# Fitting a helical minibinder to a porin domain

How can a small helical protein cover a stretch of nonpolar β-strands while satisfying the polar side chains and backbone groups around it? That is the problem posed by this site on a porin domain-containing protein from Roseobacteraceae. Burying hydrocarbon is favorable, but a polar group taken out of water needs a new partner.

Target sequence: MKMRAVAAMLVAGLMPQGLGAVELTGANVDVSHYQFTNNSKGTRQALRGSFEVGFGDAVATQVDLGYYKFGQSNTSANAATVHGIYKFNYDGAIGAFWGTENEPSLDRNFYGLEATYDFANVGVEGYFSRGKVNGQNATMLGGVIDSDVGDRINLRASVDWLDNNNGANMTRLAIGADYDFGSGVSLYGEFGGGNARVSNSSSNDAFVGIGLKFNLGEKPGTTFDRRAIIDRLPGL

Starting binder: MRRRRRRRYDDDEISEEDFEILEELLKYFSKNLKTIAEDDEFGKIFIRVMKEVLKNYPDQYDEVWKEFIEALKKAVE

In silico complex, binder last:
């Protein structure tokens, strides 16, 4: 599915606001810069947006859009994901997602399942995904735990793992923090590392990231995090 | 039963000190916006989607939001 077709369906879906039981329950837009600590050209700049539409209290759909520039290759990519969401109570939800990523010479598709649960000041989220990476079927699995600290700070830790059929794999670990300025505007930072193994070669690389996020609606905004491979394994 | 936090994002106003920091951050990130506008079709669609979303939250507009939207508009011109 091409980005233009996805976007057209999204715009059409938003135009009848206020005509039925459809409610826009949250949205966000962010800009970010991620970079490998050992390679100043290994960068990823991004402009991303997400929004969620509720159909009553329990069912929702979330749409993610993203555009990315990679410094090393001087190329760009885009991504779109749609989530179907069932909120089984006030604190938790499960979802299924499908998405696509487009690069100048390669398209990727993925799908999966996800779940999230909020305890008092602590939240957890996990996902399982399948799709194609470099022409090979691949499986991704990941999770995040986050905790509110005071009124303005959220801390998080995450892990993501990818394995494909030919024995290549990647592991990503990261810690991050968000500072809430108010009015839905926050600054976030992230530090992490990744291991990638392909055939008999492996690499370990650290990365840092910083971004500015604009949130609308009710907290936590959209129900789920992003699922594009570009978003989960920054600095590819 | 635990309640989800269902508060809107229009909480406390941004302090003057934080506003100055946000201005510098917006200046820093404006390059990302310009770089992304190189793809006219995606930029147009993105702006259109975000405009429709923002119509549902008119009471969350403040000066920082106005600057961000203006930067986004300039990026697709």

The 77-residue binder has an arginine-rich N-terminal tail followed by three helices. Each mutant is made from, and compared with, the best design so far, called the template. All structures and outcomes here are computed predictions, untested by experiment.

## 1. D11P + I45A

Introduced into this binder, D11P + I45A is predicted to be neutral for binding. The binder shifts, and its Pro11 gains a backbone hydrogen bond with target Ser183, while Ala45 loses isoleucine's contact with target Ala7. Gain and loss may cancel, and neither edit is kept.

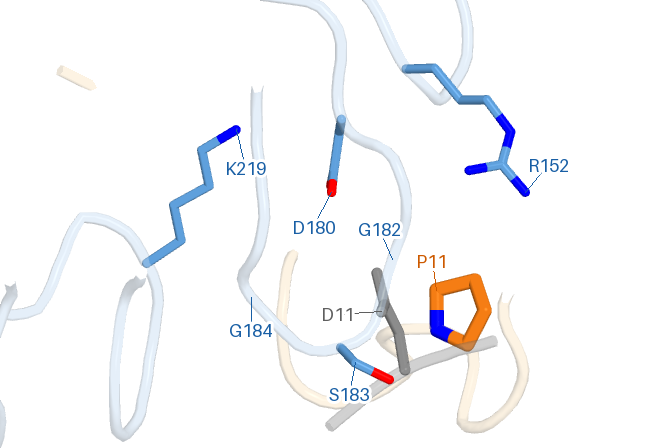
D11P near target Gly182, Ser183 and Gly184, with the old side chain gray, the new one orange and target residues blue. Throughout, dashed lines are the polar contacts of just the one model drawn; only those that persist from model to model count as bonds in the text.

## 2. R3H + R5N + N32Y + Q60A

The R3H + R5N + N32Y + Q60A variant is predicted to bind far more tightly than the template. In helix 1, Tyr32 trades asparagine's hydrogen bonds for packing across target His33 as well as Gln45. The binder repositions, losing the salt bridge from its Arg5 to target Asp148 and gaining one from its Arg4 to target Asp118. Its His3 and Asn5 only graze the target, and Ala60 leaves target Leu216.

The broad aromatic ring plausibly helps, though no edit is tested alone. This mutant becomes the template.

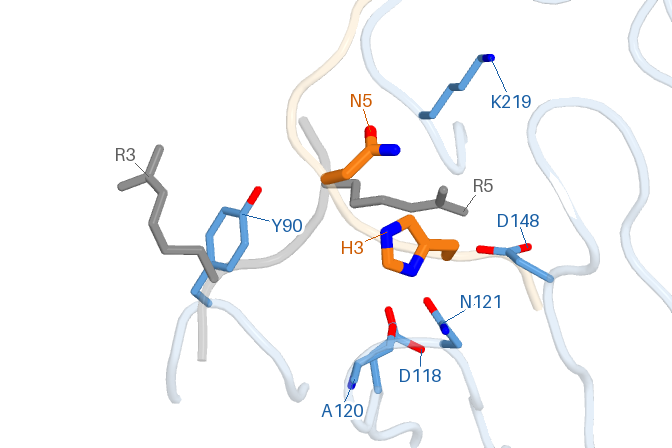
R3H and R5N with target Asp118, Asp148 and Lys219, the old binder overlaid on the new pose.

## 3. R4H + I14T + I47F + W65Q

Note on R4H + I14T + I47F + W65Q: predicted binding goes down sharply. No reliable bound arrangement emerges, so only the old contacts offer clues. Binder Trp65 lies across target Phe214, Asn215 and Leu216, and binder Ile47 meets target Leu47. Removing the indole or crowding that leucine could be costly. The template stays.

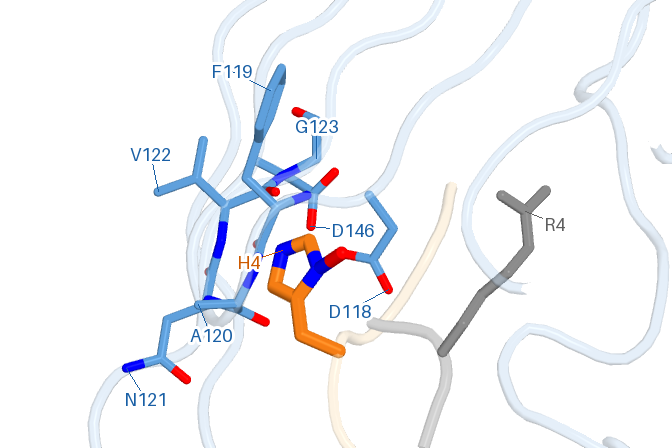
R4H with target Asp118, Ala120 and Asn121.

## 4. R7G + I36T

In this binder, R7G + I36T is a large setback for predicted binding. Gly7 preserves the backbone hydrogen bond to target Lys219. In helix 1, Thr36 still meets target Leu47 and Tyr67 but loses target Gln45 and Ala46. A smaller, more polar side chain probably covers this patch poorly, although glycine may also loosen the tail. Both edits are dropped.

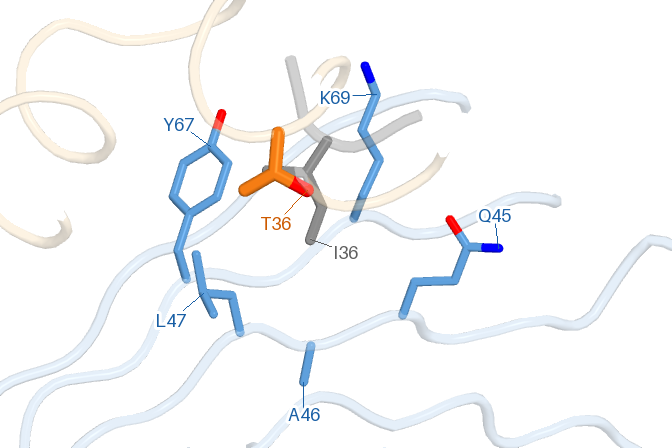
I36T with target Gln45, Ala46, Leu47 and Tyr67.

## 5. R2K + I21L

The complex with the R2K + I21L variant is modelled as less tight than the template's. Binder Lys2 still touches target Pro220, and binder Leu21 still touches target Phe181. The contacts do not explain the loss, and these conservative edits are discarded.

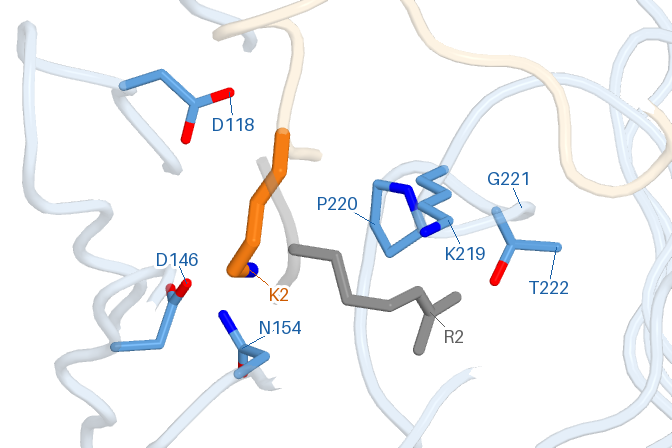
R2K with target Asp146, Lys219 and Pro220.

## 6. R7K + Y28L + D40N + L72A

Note on R7K + Y28L + D40N + L72A: computed binding falls steeply. Binder Lys7 loses the backbone hydrogen bond to target Lys219, and Asn40 loses the hydrogen bond to target Tyr67. Ala72 no longer reaches target Leu47, while Leu28 gives up only marginal contacts. Polar and nonpolar losses may add up here. The template is unchanged.

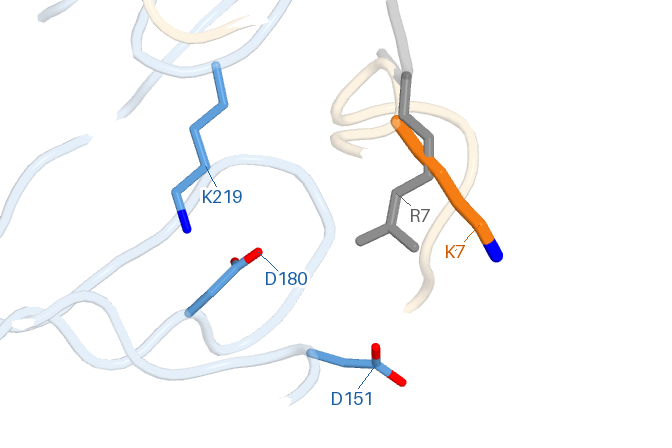
R7K with target Asp151, Asp180 and Lys219.

## 7. R4H + F42E

Introduced into the template, R4H + F42E is a predicted improvement for binding. In the tail, His4 rests against target Asn121, replacing arginine's salt bridge to target Asp118. In helix 2, Glu42 keeps contact with target Tyr67 but releases target Met3. Elsewhere, binder Phe29 gains target Leu187 and binder Phe68 gains target Val29, so the benefit may come indirectly, from better seating of the helices. Both edits are carried forward.

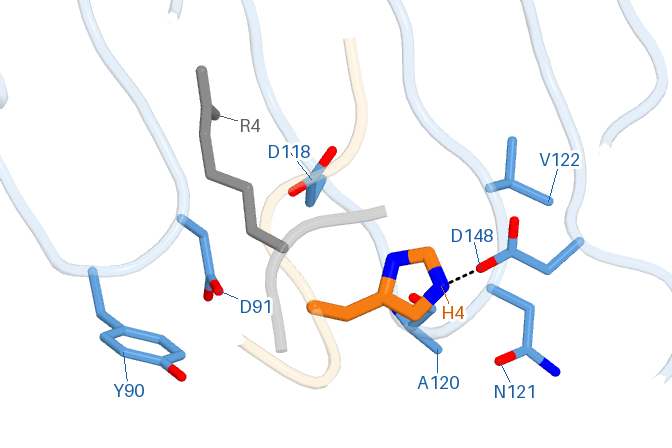
R4H with target Tyr90, Asp118 and Asn121.

## 8. R6G + R7A + Y9F + D40S

The R6G + R7A + Y9F + D40S variant is expected to bind less tightly than the template. The binder shifts, and all three edited tail positions disengage, giving up hydrogen bonds to target Tyr90, Gly217, Lys219 and Pro220. Binder Ser40 still touches target Tyr67 but lacks aspartate's hydrogen bond to it and salt bridge to target Lys69. Losing these polar anchors probably accounts for the decline. Nothing is kept.

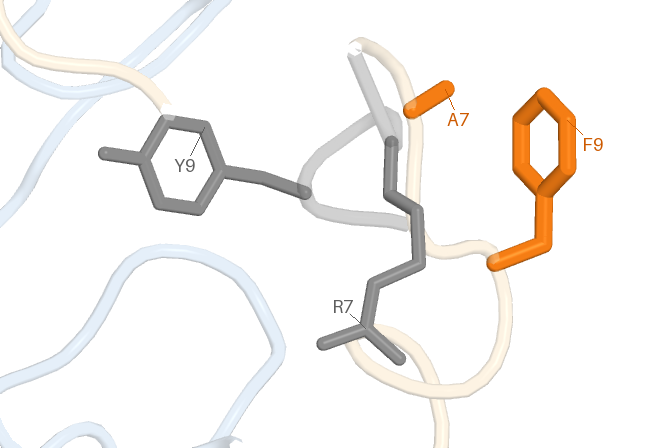
Y9F and R7A, the old binder overlaid on the new pose, with no target residue in drawing range.

## 9. R7S + I36L + Y57Q + D62N

Note on R7S + I36L + Y57Q + D62N: predicted binding stays put. Binder Ser7 retains the backbone bond to target Lys219. Leu36 covers isoleucine's patch and extends to target Tyr68 and Lys69, consistent with a need for nonpolar bulk here. Gln57 gives up most of tyrosine's packing, while Asn62 gains a hydrogen bond to the backbone of target Ser183. The template stands.

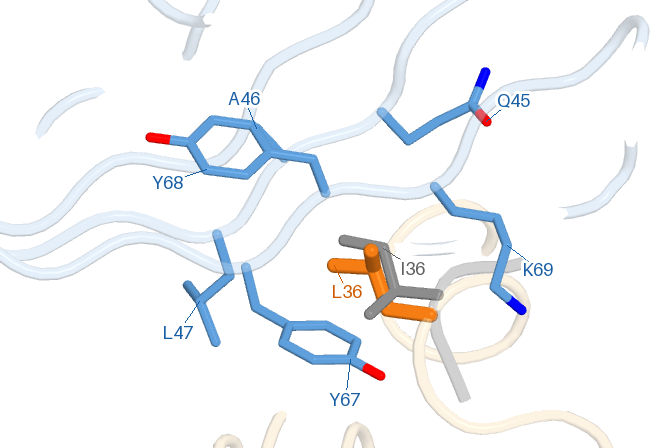
I36L with target Leu47, Tyr67, Tyr68 and Lys69.

## 10. D18T + D59E + V64W + F68Y

In this binder, D18T + D59E + V64W + F68Y is a major setback for computed binding. The mutant cannot be placed on the target with confidence. In the template's helix 3, Val64 meets target Val185, and Phe68 meets target Val29 and Phe214. A bulky indole or an added hydroxyl may fit these nonpolar contacts badly, but the other edits could contribute. All are dropped.

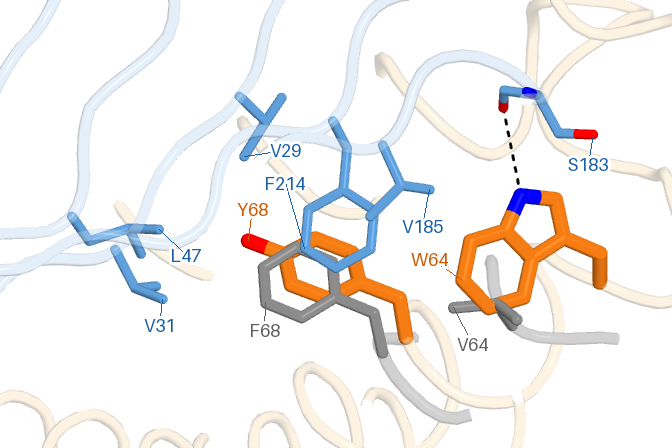
F68Y and V64W with target Val29, Val185 and Phe214.

## 11. F29Y + Y32W + E38Q + D40I

The complex with the F29Y + Y32W + E38Q + D40I variant is predicted to be far weaker than the template's. Its geometry is uncertain. Binder Phe29 normally sits among target Val31, Leu187, Ile210 and Leu212, where a hydroxyl would probably lack a partner. Trp32 needs more room than tyrosine, and Ile40 cannot form the salt bridge to target Lys69. Any of these could matter, and the template stays.

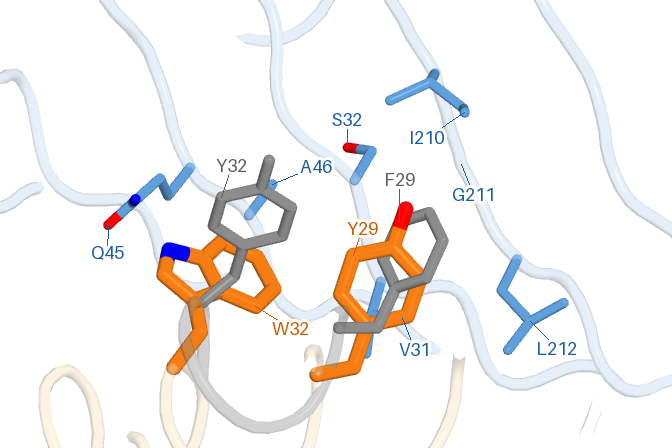
F29Y and Y32W with target Val31, Gln45, Ile210 and Leu212.

## 12. I14T + L54V

Note on I14T + L54V: modelled binding holds about level. Binder Thr14 replaces packing with hydrogen bonds to target Phe181, Gly182 and Ser183, and Val54 still reaches target Val29. This turn of the target seems to accept polar or nonpolar partners. Neither edit is kept. With I14T and R4H both tolerated in other combinations, suspicion in mutant 3 falls on I47F or W65Q.

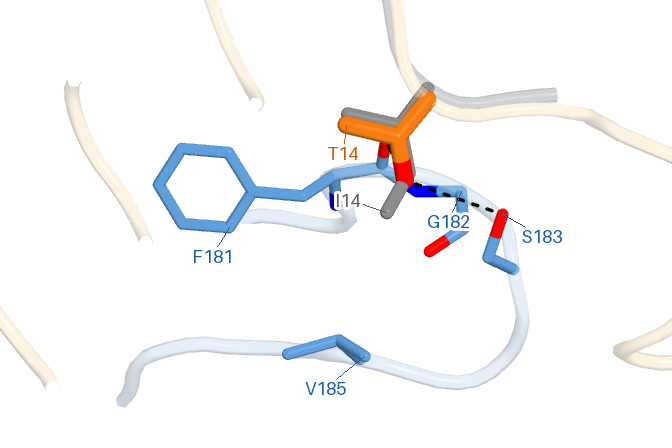
I14T with target Phe181, Gly182 and Ser183.

## 13. R2K + R6S + I45M + Y57F

Introduced together, R2K + R6S + I45M + Y57F is a neutral change for predicted binding. Binder Ser6 loses the hydrogen bonds to target Tyr90, Lys2 only brushes the surface, and Met45 finds no lasting partner. Phe57 keeps target Leu216 while trading target Pro16 and Leu24 for Ala27 and Phe51. These binder positions appear permissive. The template is retained.

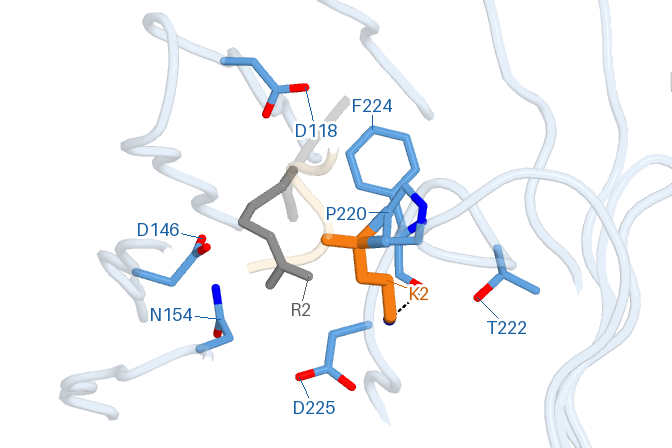
R2K with target Asp118, Asp146, Pro220 and Thr222.

## 14. R8Y + Y9L + I14M + G43D

The R8Y + Y9L + I14M + G43D variant is predicted to bind much less tightly than the template. It yields no trustworthy pose. In the template, the backbone of Gly43 hydrogen-bonds to target Tyr67, so an aspartate might crowd that close approach. The tail edits may also disturb contacts around target Ser183 and Gly217. None is carried forward.

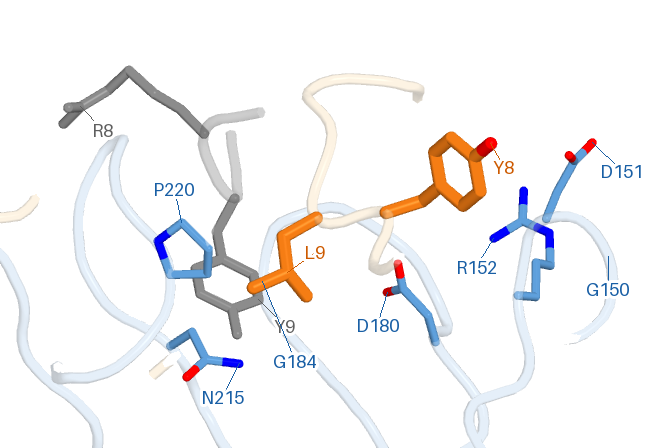
Y9L and R8Y with target Gly184, Asn215 and Pro220.

## 15. F29M + F46Y

Note on F29M + F46Y: expected binding goes down. Binder Met29 keeps most of phenylalanine's neighbors but loses target Leu187. In helix 2, Tyr46 stays on target Gly66 and Tyr67 but leaves target Leu47 and Leu65. Both edits reduce contact with leucines, suggesting that phenylalanine covers this surface better, though their effects cannot be separated. Both are dropped.

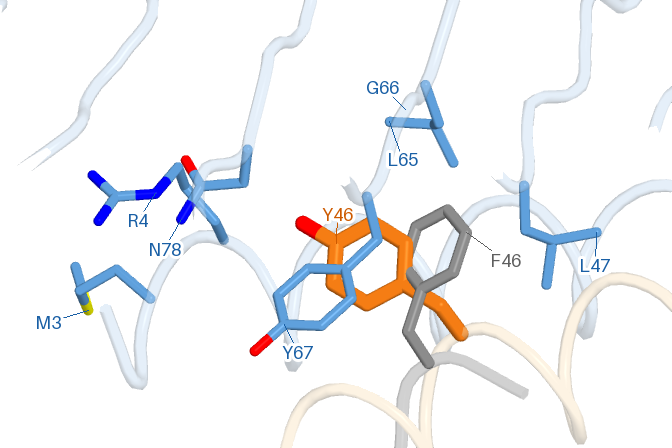
F46Y with target Leu47, Leu65, Gly66 and Tyr67.

## 16. Y9L + I14L + L25A + M50I

In this binder, Y9L + I14L + L25A + M50I is predicted to be neutral for binding. The pose shifts, and binder Leu9 leaves tyrosine's site for target Arg152 and Asp180, making a backbone bond with target Ser183. Leu14 moves onto target Phe181, Ala25 loses most of its packing, and Ile50 keeps methionine's partners. Unlike in mutant 8, position 9 finds another anchor, which may compensate. The template is unchanged.

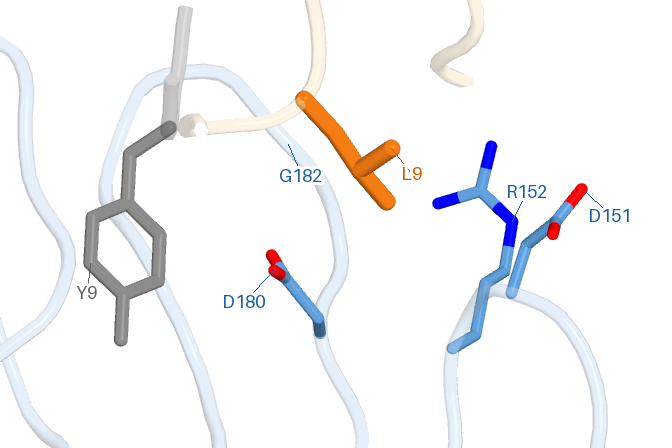
Y9L with target Arg152 and Asp180, the old binder overlaid on the new pose.

## What this target wants from a binder

The best design is mutant 7, which carries R3H + R4H + R5N + N32Y + F42E + Q60A and is predicted to bind far better than the start.

Final sequence: MRHHNRRRYDDDEISEEDFEILEELLKYFSKYLKTIAEDDEEGKIFIRVMKEVLKNYPDAYDEVWKEFIEALKKAVE

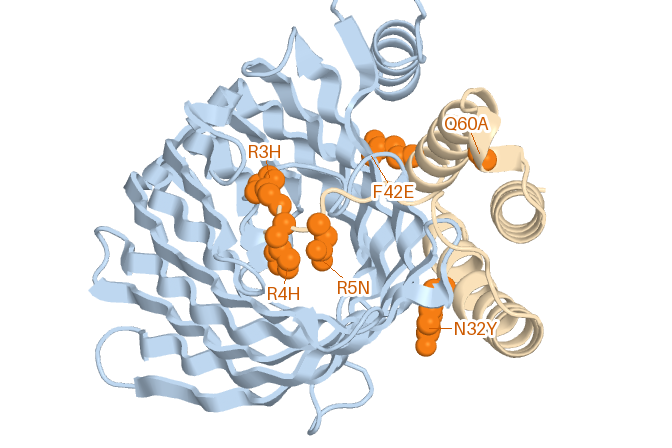
The whole final complex, with the target pale blue, the binder pale orange and side chains that differ from the start as orange spheres.

The predictions favor large nonpolar side chains over the target's strands: binder Phe29 against target Val31, Leu187 and Leu212, isoleucine or leucine at 36 and Phe46 around target Leu47 and Tyr67, and Trp65 and Phe68 by target Phe214. At the margins, they favor binder Tyr32 over target His33 and Gln45, Asp40 paired with target Tyr67 and Lys69, and a tail held by backbone hydrogen bonds, whose side chains can vary.

Because the edits come in groups, these assignments remain inferences. The predictions argue against adding hydroxyls to the interface phenylalanines, making position 36 small and polar, crowding positions 43, 47 or 64, and removing polar anchors without supplying new ones.